Maturing a nanobody against a DUF600 domain-containing protein

A tryptophan sits in a loop on the face of the target considered here, its broad aromatic side chain offering a nanobody something greasy to lean on. Around it lie a helix rich in acidic residues and a strand edge with exposed backbone. The target is a DUF600 domain-containing protein from Oceanospirillales, and the sequence may be one domain of it. Structures and outcomes alike were computed, the outcomes from interface scores; nothing was measured.

The target sequence is: MNYSKDELMQCICESMADSLPSNWQSAYMQASISGNELDANFRYTDSETETEKPFQPDNCIAPMNAAKELQALMKAEGNTWNTVTVRITSDGKFEVFTQ

The starting nanobody is: EVQLQESGGGLVQAGGSLRLSCAASGSRFGLKAMGWYRQAPGKQREVVAVILSSGSTKYVDSVKGRFTISRDNAKNTVYLQMNSLKPEDTAVYYCNVYSLFRGEPLEWGKGTLVTVSS

Residues are numbered sequentially along each chain as shown, not by an antibody scheme. That tryptophan is target Trp24. In the starting model, the nanobody's first binding loop placed Arg28 and Leu31 against it, while binder Lys32 formed a salt bridge with target Asp18. The second loop set Leu52 on the target helix at Asp6, Glu7 and Gln10, with binder Lys58 paired to target Glu7. The third loop added Leu100 beside target Tyr3 and Cys11, and Phe101 against target Ala62. Each trial below changed the template, meaning the best design so far, and a swap was carried forward only if the prediction improved.

Trial 1 combined two swaps, arginine 28 to lysine in the first loop and leucine 100 to isoleucine in the third. Together they were predicted to strengthen binding, and the pair became the template. Arg28 had hydrogen-bonded to the backbone of target Ala17 and Pro21; Lys28 kept only the Ala17 bond and lost contact with target Leu20. Ile100 still lay against target Tyr3, Glu7 and Gln10, gave up Cys11, and gained a hydrogen bond from its own backbone to target Glu14. That new bond may have helped, but the trial could not separate the two swaps.

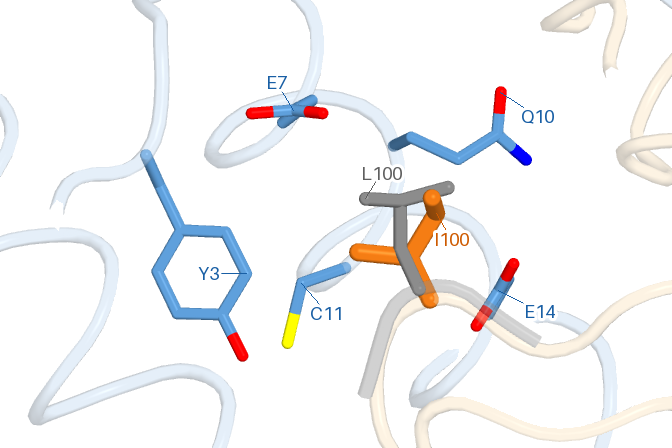
Leucine 100 to isoleucine, with the old side chain in gray, the new one in orange, and target residues Tyr3, Glu7, Gln10, Cys11 and Glu14 in blue. Each close-up shows one of several predicted models, with close polar atoms joined by dashes; the text follows the consensus of the predictions, so the two can differ.

Trial 2 tested leucine 52 to tyrosine, in the second loop. The modelled interface deteriorated, and the template stayed as it was. Leu52 had rested on target Asp6, Glu7 and Gln10. Tyr52 kept the last two and added a hydrogen bond to target Glu7, but lost its contact with Asp6. The bulkier, partly polar ring perhaps suited this spot less well than a compact, wholly nonpolar side chain.

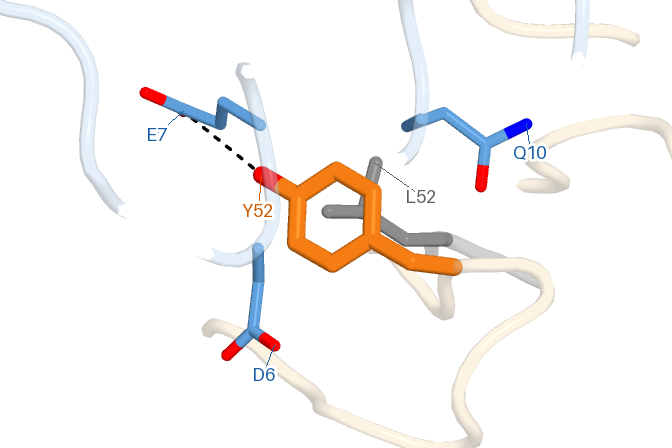
Leucine 52 to tyrosine, beside target residues Asp6, Glu7 and Gln10.

Trial 3 made the swap serine 56 to alanine, also in the second loop. Predicted affinity was essentially unchanged, so the swap was not adopted. Ser56 had both touched target Asp6 and hydrogen-bonded to it; Ala56 kept the touch without the bond. The likely inference is that this hydrogen bond counted for little in the prediction.

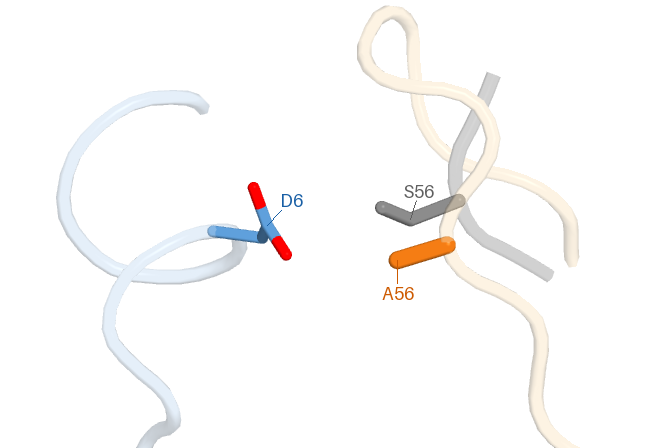
Serine 56 to alanine, next to target residue Asp6.

Trial 4 put a charge at the same place: serine 56 to lysine. This was predicted to weaken binding, and the template was kept. Lys56 stayed against target Asp6 and exchanged the serine's hydrogen bond for a salt bridge. Opposite charges should attract, so the contacts do not explain the loss. Nor does the missing hydrogen bond seem to blame, since alanine had done without it at no evident cost.

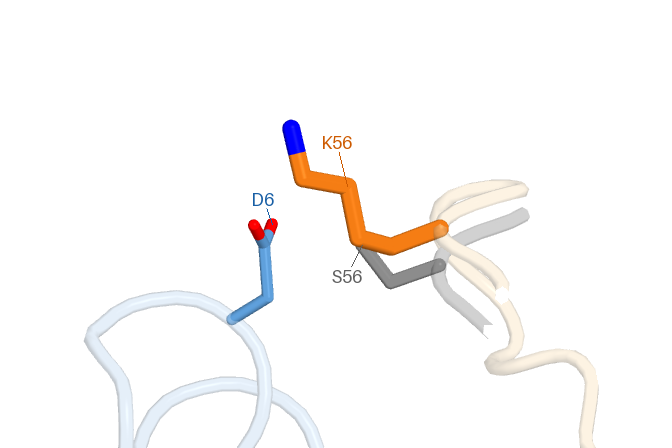
Serine 56 to lysine, next to target residue Asp6.

Trial 5 paired leucine 52 to arginine with serine 99 to asparagine, the latter in the third loop. The predicted effect was strongly negative, and neither swap was kept. In the template, Leu52 lay on target Asp6, Glu7 and Gln10, while Ser99 hardly reached target Glu14. The variant gave no reliable model of how it would sit on the target, so its new contacts cannot be read. The reason stays open, as does each swap's share of the loss.

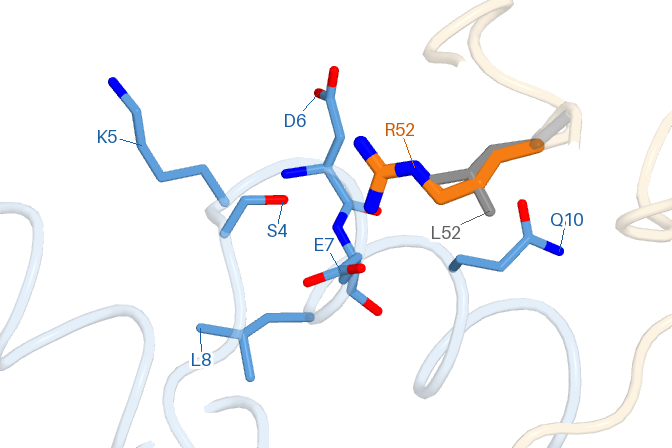
Leucine 52 to arginine, with the variant laid onto the earlier design's pose, near target residues Ser4, Lys5, Asp6, Glu7, Leu8 and Gln10.

Trial 6 tried leucine 52 to histidine on its own. It was expected to reduce affinity greatly, and the template stood. Here too the binding pose could not be modelled with confidence, so there are no new contacts to compare with leucine's place on target Asp6, Glu7 and Gln10. A polar ring may simply be a poor stand-in for leucine's nonpolar side chain.

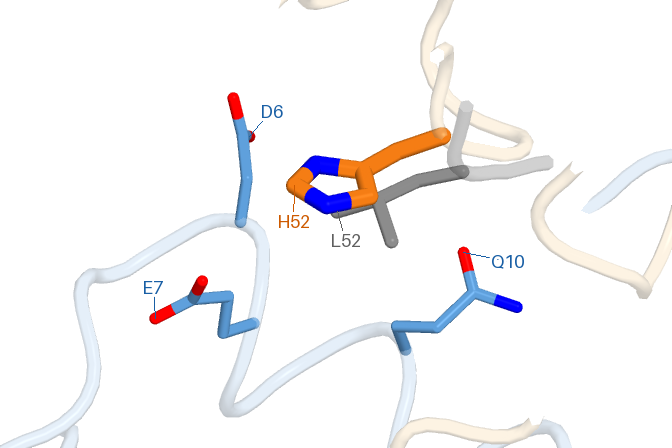
Leucine 52 to histidine, near target residues Asp6, Glu7 and Gln10.

Trial 7 turned to the first loop with leucine 31 to serine. The variant was predicted to bind more weakly and was set aside. The hydrogen bond from the backbone of residue 31 to target Gln10 survived, but the side chain no longer met target Trp24, Ile88 or Gly92. Binder Lys28 gained a hydrogen bond to the backbone of target Leu20, evidently not enough to compensate. Serine is probably too small and too polar to replace leucine in this greasy spot.

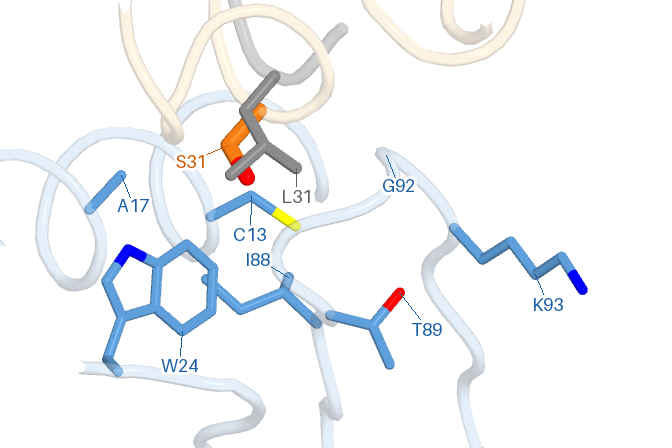
Leucine 31 to serine, near target residues Cys13, Ala17, Trp24, Ile88, Thr89, Gly92 and Lys93.

Trial 8 joined leucine 31 to phenylalanine with isoleucine 100 to serine. The modelled interface became worse, and the template was unchanged. Phe31 kept its backbone bond to target Gln10 and its places on Trp24, Ile88 and Gly92, adding target Cys13 and Ala17. Ser100 kept the backbone bond to target Glu14 but lost all contact with target Tyr3, Glu7 and Gln10. Losing nonpolar bulk at position 100 is a plausible cause, though the pair does not isolate it.

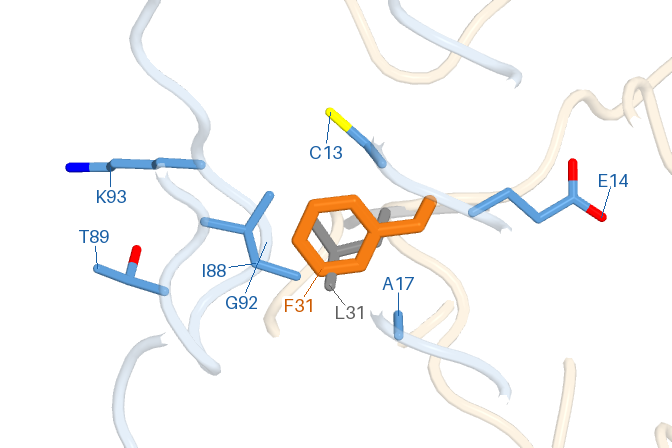
Leucine 31 to phenylalanine, near target residues Cys13, Glu14, Ala17, Ile88, Thr89, Gly92 and Lys93.

Trial 9 made the swap serine 53 to arginine, in the second loop. Predicted binding held level, with no clear gain or loss, and the template remained. The backbone of residue 53 kept its hydrogen bond to target Gln10. The serine side chain's own bond to Gln10 disappeared, while the arginine spread over target Gln10 and Phe94. The new contact may roughly have offset the lost bond.

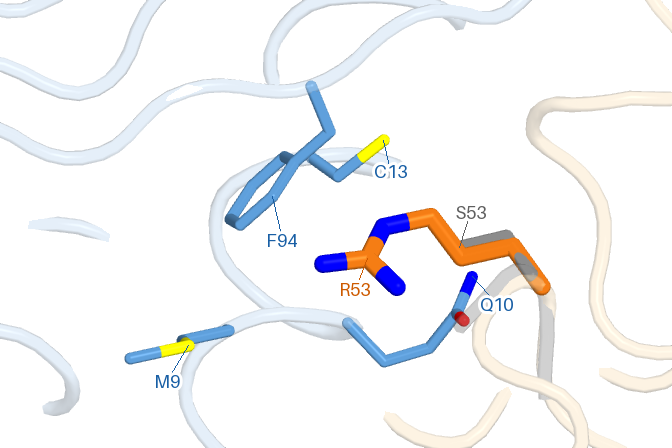
Serine 53 to arginine, near target residues Met9, Gln10, Cys13 and Phe94.

Trial 10 tested glycine 30 to serine, in the first loop. This swap was predicted to bind much more tightly, and it entered the template. Gly30 had scarcely met target Gly92. Ser30 touched target Ile88 and Ser90, and its side chain hydrogen-bonded to the backbone of target Thr89 and Ser90. Nearby, binder Ser27 now hydrogen-bonded to the backbone of target Ser22, and its own backbone bonded to target Trp24. A small hydroxyl group, where glycine had no side chain at all, probably suits this exposed backbone.

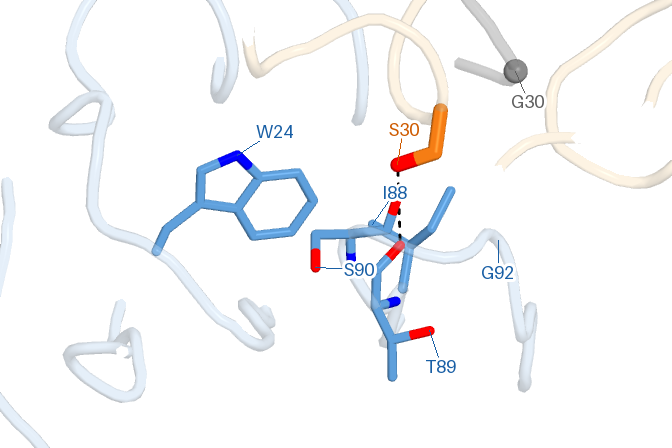
Glycine 30 to serine, beside target residues Trp24, Ile88, Thr89, Ser90 and Gly92.

Trial 11 combined serine 30 to lysine with leucine 31 to phenylalanine. Together they were expected to reduce affinity sharply, and the template was retained. Lys30 lay against target Asp91 and Gly92 but lost the hydrogen bonds to the backbone of Thr89 and Ser90. Phe31 gave up target Met16 and took on Gly92. Binder Ser27 lost its bonds to target Ser22 and Trp24, while binder Lys32 formed a salt bridge with target Asp18. The lost hydrogen bonds fit the decline, but the two swaps cannot be told apart here.

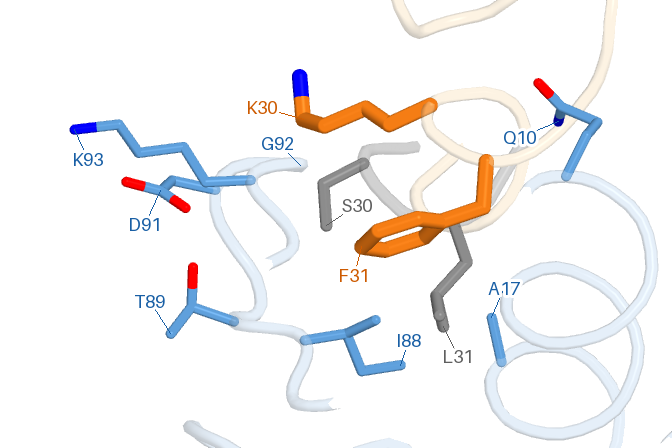
Serine 30 to lysine with leucine 31 to phenylalanine, near target residues Gln10, Ala17, Ile88, Thr89, Asp91, Gly92 and Lys93.

Trial 12 probed the neighboring position with serine 27 to glycine. The predicted effect was negative, and large, so the template was not altered. Gly27 held no lasting contact with the target, where Ser27 had bonded to target Ser22 and Trp24. Losses spread further: binder Ser30 dropped its bond to the backbone of target Thr89, and binder Ser99 its bond to target Glu14. Without a side chain, glycine cannot supply the serine's hydroxyl, which may be why the arrangement loosened.

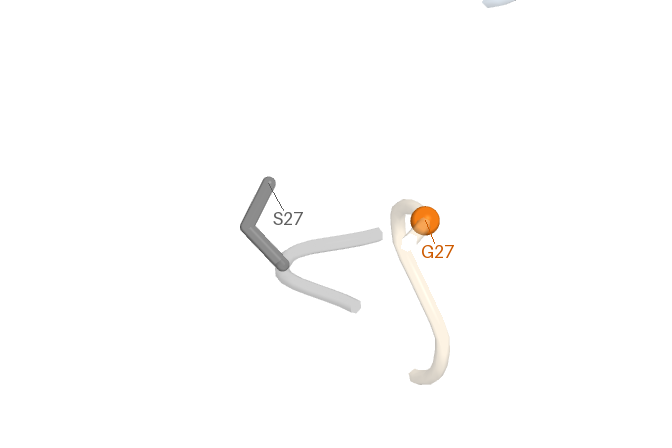
Serine 27 to glycine, with the old binder laid onto the new pose and no target residue close enough to be drawn.

Trial 13 brought together leucine 31 to phenylalanine and serine 53 to tyrosine. The modelled interface deteriorated markedly, and both swaps were dropped. Phe31 lost target Met16 and Trp24 while gaining Glu14 and Gly92. Tyr53 kept its backbone bond to target Gln10, touched Gln10 and Gly92, and hydrogen-bonded to the backbone of Gly92. Binder Ser27 again lost its contacts with target Ser22 and Trp24. The gains at Tyr53 evidently did not make up for the losses, but the pair leaves its own merit unknown.

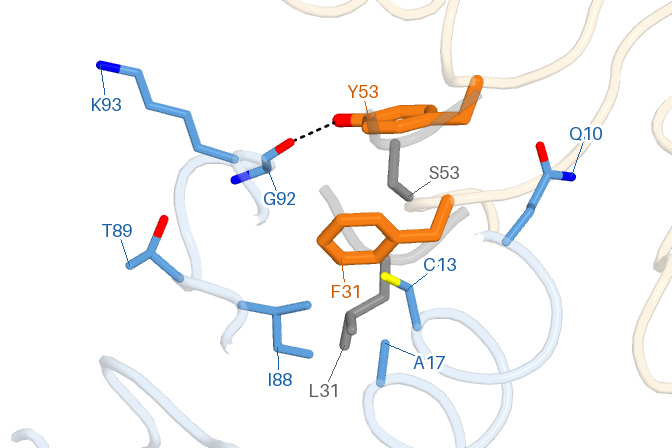
Leucine 31 to phenylalanine with serine 53 to tyrosine, near target residues Gln10, Cys13, Ala17, Ile88, Thr89, Gly92 and Lys93.

Trial 14 changed lysine 28 to isoleucine. Binding was predicted to be far weaker, and the lysine stayed. Lys28 had hydrogen-bonded to the backbone of target Ala17 and Leu20 and lain against both. Ile28 touched only target Trp24. Binder Ser30 gained a bond to the backbone of target Gly92, yet Ser27 lost its hold on Ser22 and Trp24. An isoleucine side chain cannot form hydrogen bonds, which probably matters beside this exposed backbone.

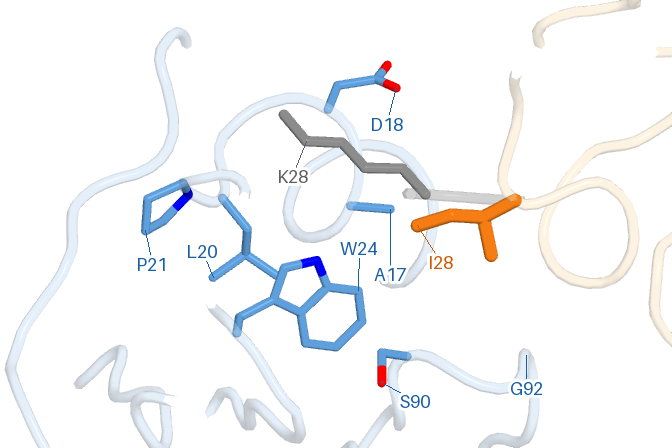
Lysine 28 to isoleucine, near target residues Ala17, Asp18, Leu20, Pro21, Trp24, Ser90 and Gly92.

Trial 15 tested leucine 31 to phenylalanine alone. It was predicted to weaken binding severely, and the template kept its leucine. Phe31 retained the backbone bond to target Gln10 and contact with Ala17, Trp24 and Ile88; it gained Gly92 but lost Cys13 and Met16. Binder Ser27 let go of target Ser22 and Trp24, although binder Lys32 gained a salt bridge with target Asp18. The larger aromatic ring may fit less well and disturb its neighbors. This single swap shows that phenylalanine alone was enough for a large predicted loss.

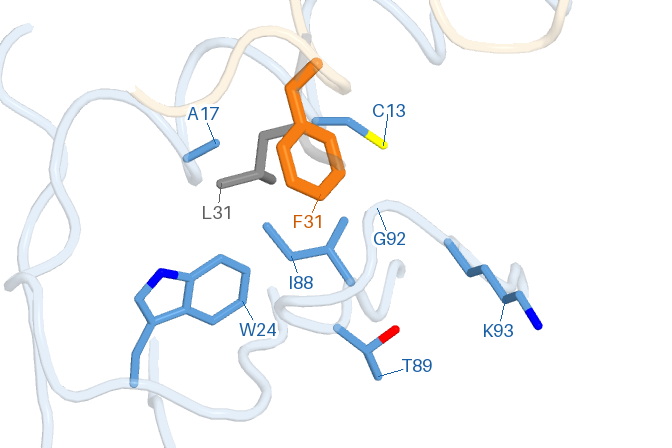
Leucine 31 to phenylalanine, near target residues Cys13, Ala17, Trp24, Ile88, Thr89, Gly92 and Lys93.

Trial 16 returned to position 28 with lysine 28 to threonine. Affinity was expected to fall steeply, and the swap was rejected. Thr28 still touched target Ala17 but made neither of the lysine's hydrogen bonds to the backbone of Ala17 and Leu20. Binder Ser27 lost its hydrogen bonds too, and Ser30 its bond to the backbone of target Thr89. Threonine is polar, but probably too short to do lysine's work.

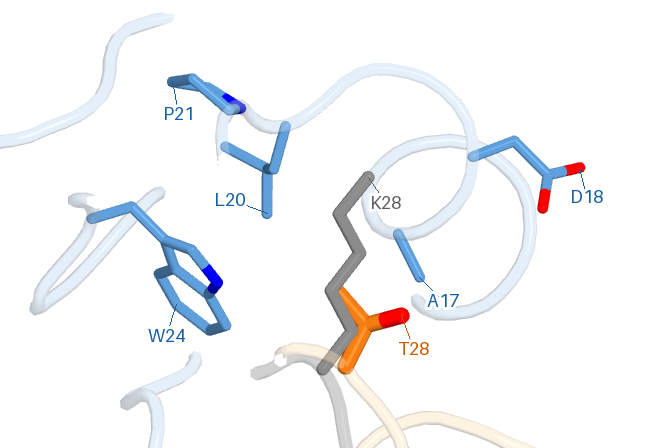
Lysine 28 to threonine, near target residues Ala17, Asp18, Leu20, Pro21 and Trp24.

Trial 17 made the swap isoleucine 100 to asparagine. The predicted effect was heavily negative, and isoleucine remained in the template. Ile100 had rested on target Tyr3, Glu7, Gln10 and Cys11, with a backbone bond to Glu14. Asn100 lost all of these and came only marginally near target Met1. New contacts elsewhere, including a salt bridge between binder Lys32 and target Asp18, did not rescue the prediction. A polar amide is likely a poor replacement for isoleucine's nonpolar bulk.

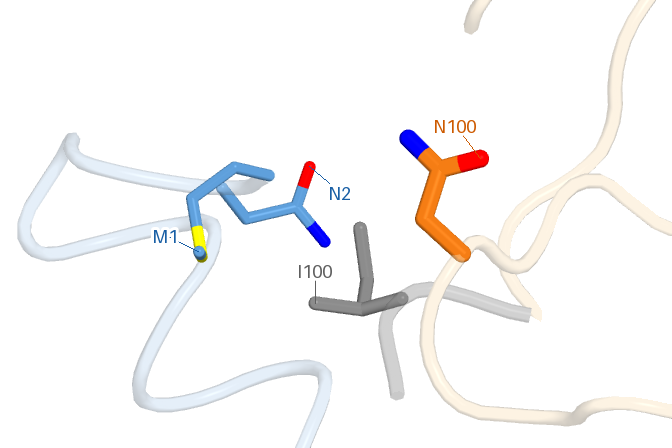
Isoleucine 100 to asparagine, with the old binder laid onto the new pose, near target residues Met1 and Asn2.

Trial 18 exchanged serine 30 for methionine. The variant was predicted to bind more weakly, and serine was retained. Met30 kept contact with target Ile88 and Ser90 and added Trp24 and Gly92, but it lost the hydrogen bonds to the backbone of Thr89 and Ser90. At this position, those bonds seem to have been worth more than extra nonpolar contact.

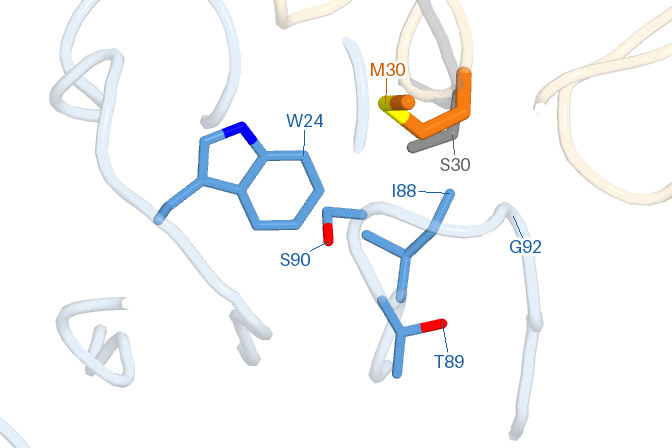
Serine 30 to methionine, near target residues Trp24, Ile88, Thr89, Ser90 and Gly92.

Trial 19 altered the third loop with phenylalanine 101 to arginine. The modelled interface improved, and the swap joined the template. Phe101 had touched only target Ala62. Arg101 instead lay against target Glu14, hydrogen-bonded to target Ser15 and formed a salt bridge with target Asp18. A positive charge probably suits this acidic stretch of helix better than an aromatic ring.

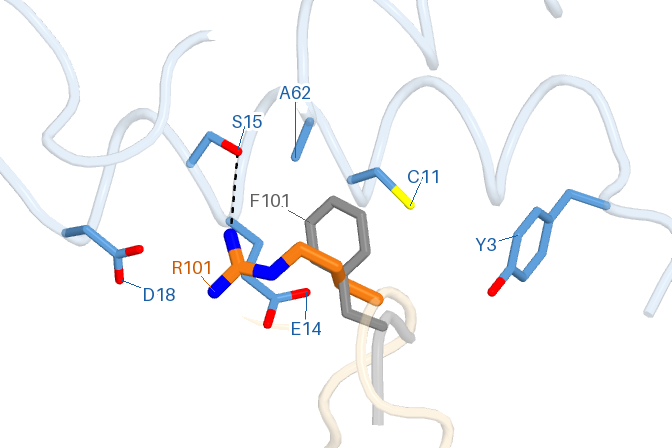
Phenylalanine 101 to arginine, near target residues Tyr3, Cys11, Glu14, Ser15, Asp18 and Ala62.

The overall best was therefore the design from Trial 19, which carries Lys28, Ser30, Ile100 and Arg101. It is predicted to bind far more tightly than the starting nanobody, with a confidently modelled interface, though whether it binds in reality is unknown.

The final nanobody is: EVQLQESGGGLVQAGGSLRLSCAASGSKFSLKAMGWYRQAPGKQREVVAVILSSGSTKYVDSVKGRFTISRDNAKNTVYLQMNSLKPEDTAVYYCNVYSIRRGEPLEWGKGTLVTVSS

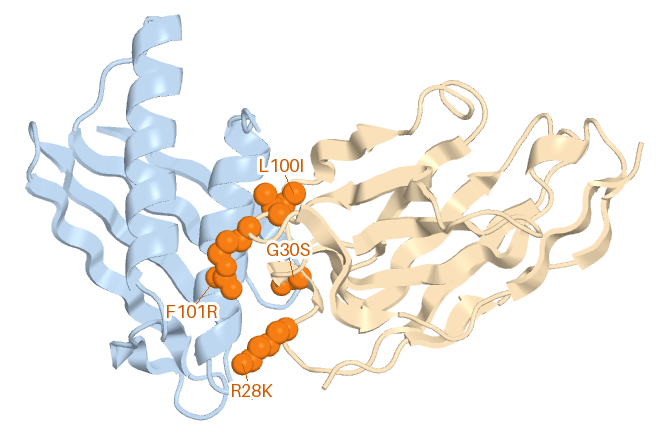
The whole final complex, with the target in pale blue, the binder in pale orange, and the side chains that differ from the start as orange spheres.

What this target wants, as far as the predictions go, is a nonpolar core framed by well-placed polar groups. Binder positions 31, 52 and 100 form the core. Leucine is favored at 31, where serine appeared too small and phenylalanine unsuitable, and at 52, where tyrosine and histidine both did worse. Isoleucine is favored over asparagine at 100, but its advantage over leucine was never isolated.

The polar frame lies mostly in the first loop. Small serines are favored at 27 and 30, where they can hydrogen-bond to target backbone; glycine did worse at both, and methionine also fell short at 30. Position 28 favors lysine, which reaches the backbone of target Ala17 and Leu20, over isoleucine or threonine. Whether lysine beats the original arginine remains unsettled, because that swap came with another.

Positive charge is favored at 101, facing target Glu14 and Asp18, and binder Lys58 already pairs with target Glu7, though position 58 was never tested. Charge is no general remedy, however: lysine at 56 was predicted to do harm despite its salt bridge, while serine and alanine there were about equal. Position 53 appears tolerant, with serine and arginine level. The predictions therefore favor keeping the nonpolar core intact, avoiding bulk at 31 and polar replacements at 52 and 100, and adding hydrogen bonds or charge only where a swap tested by itself supports them.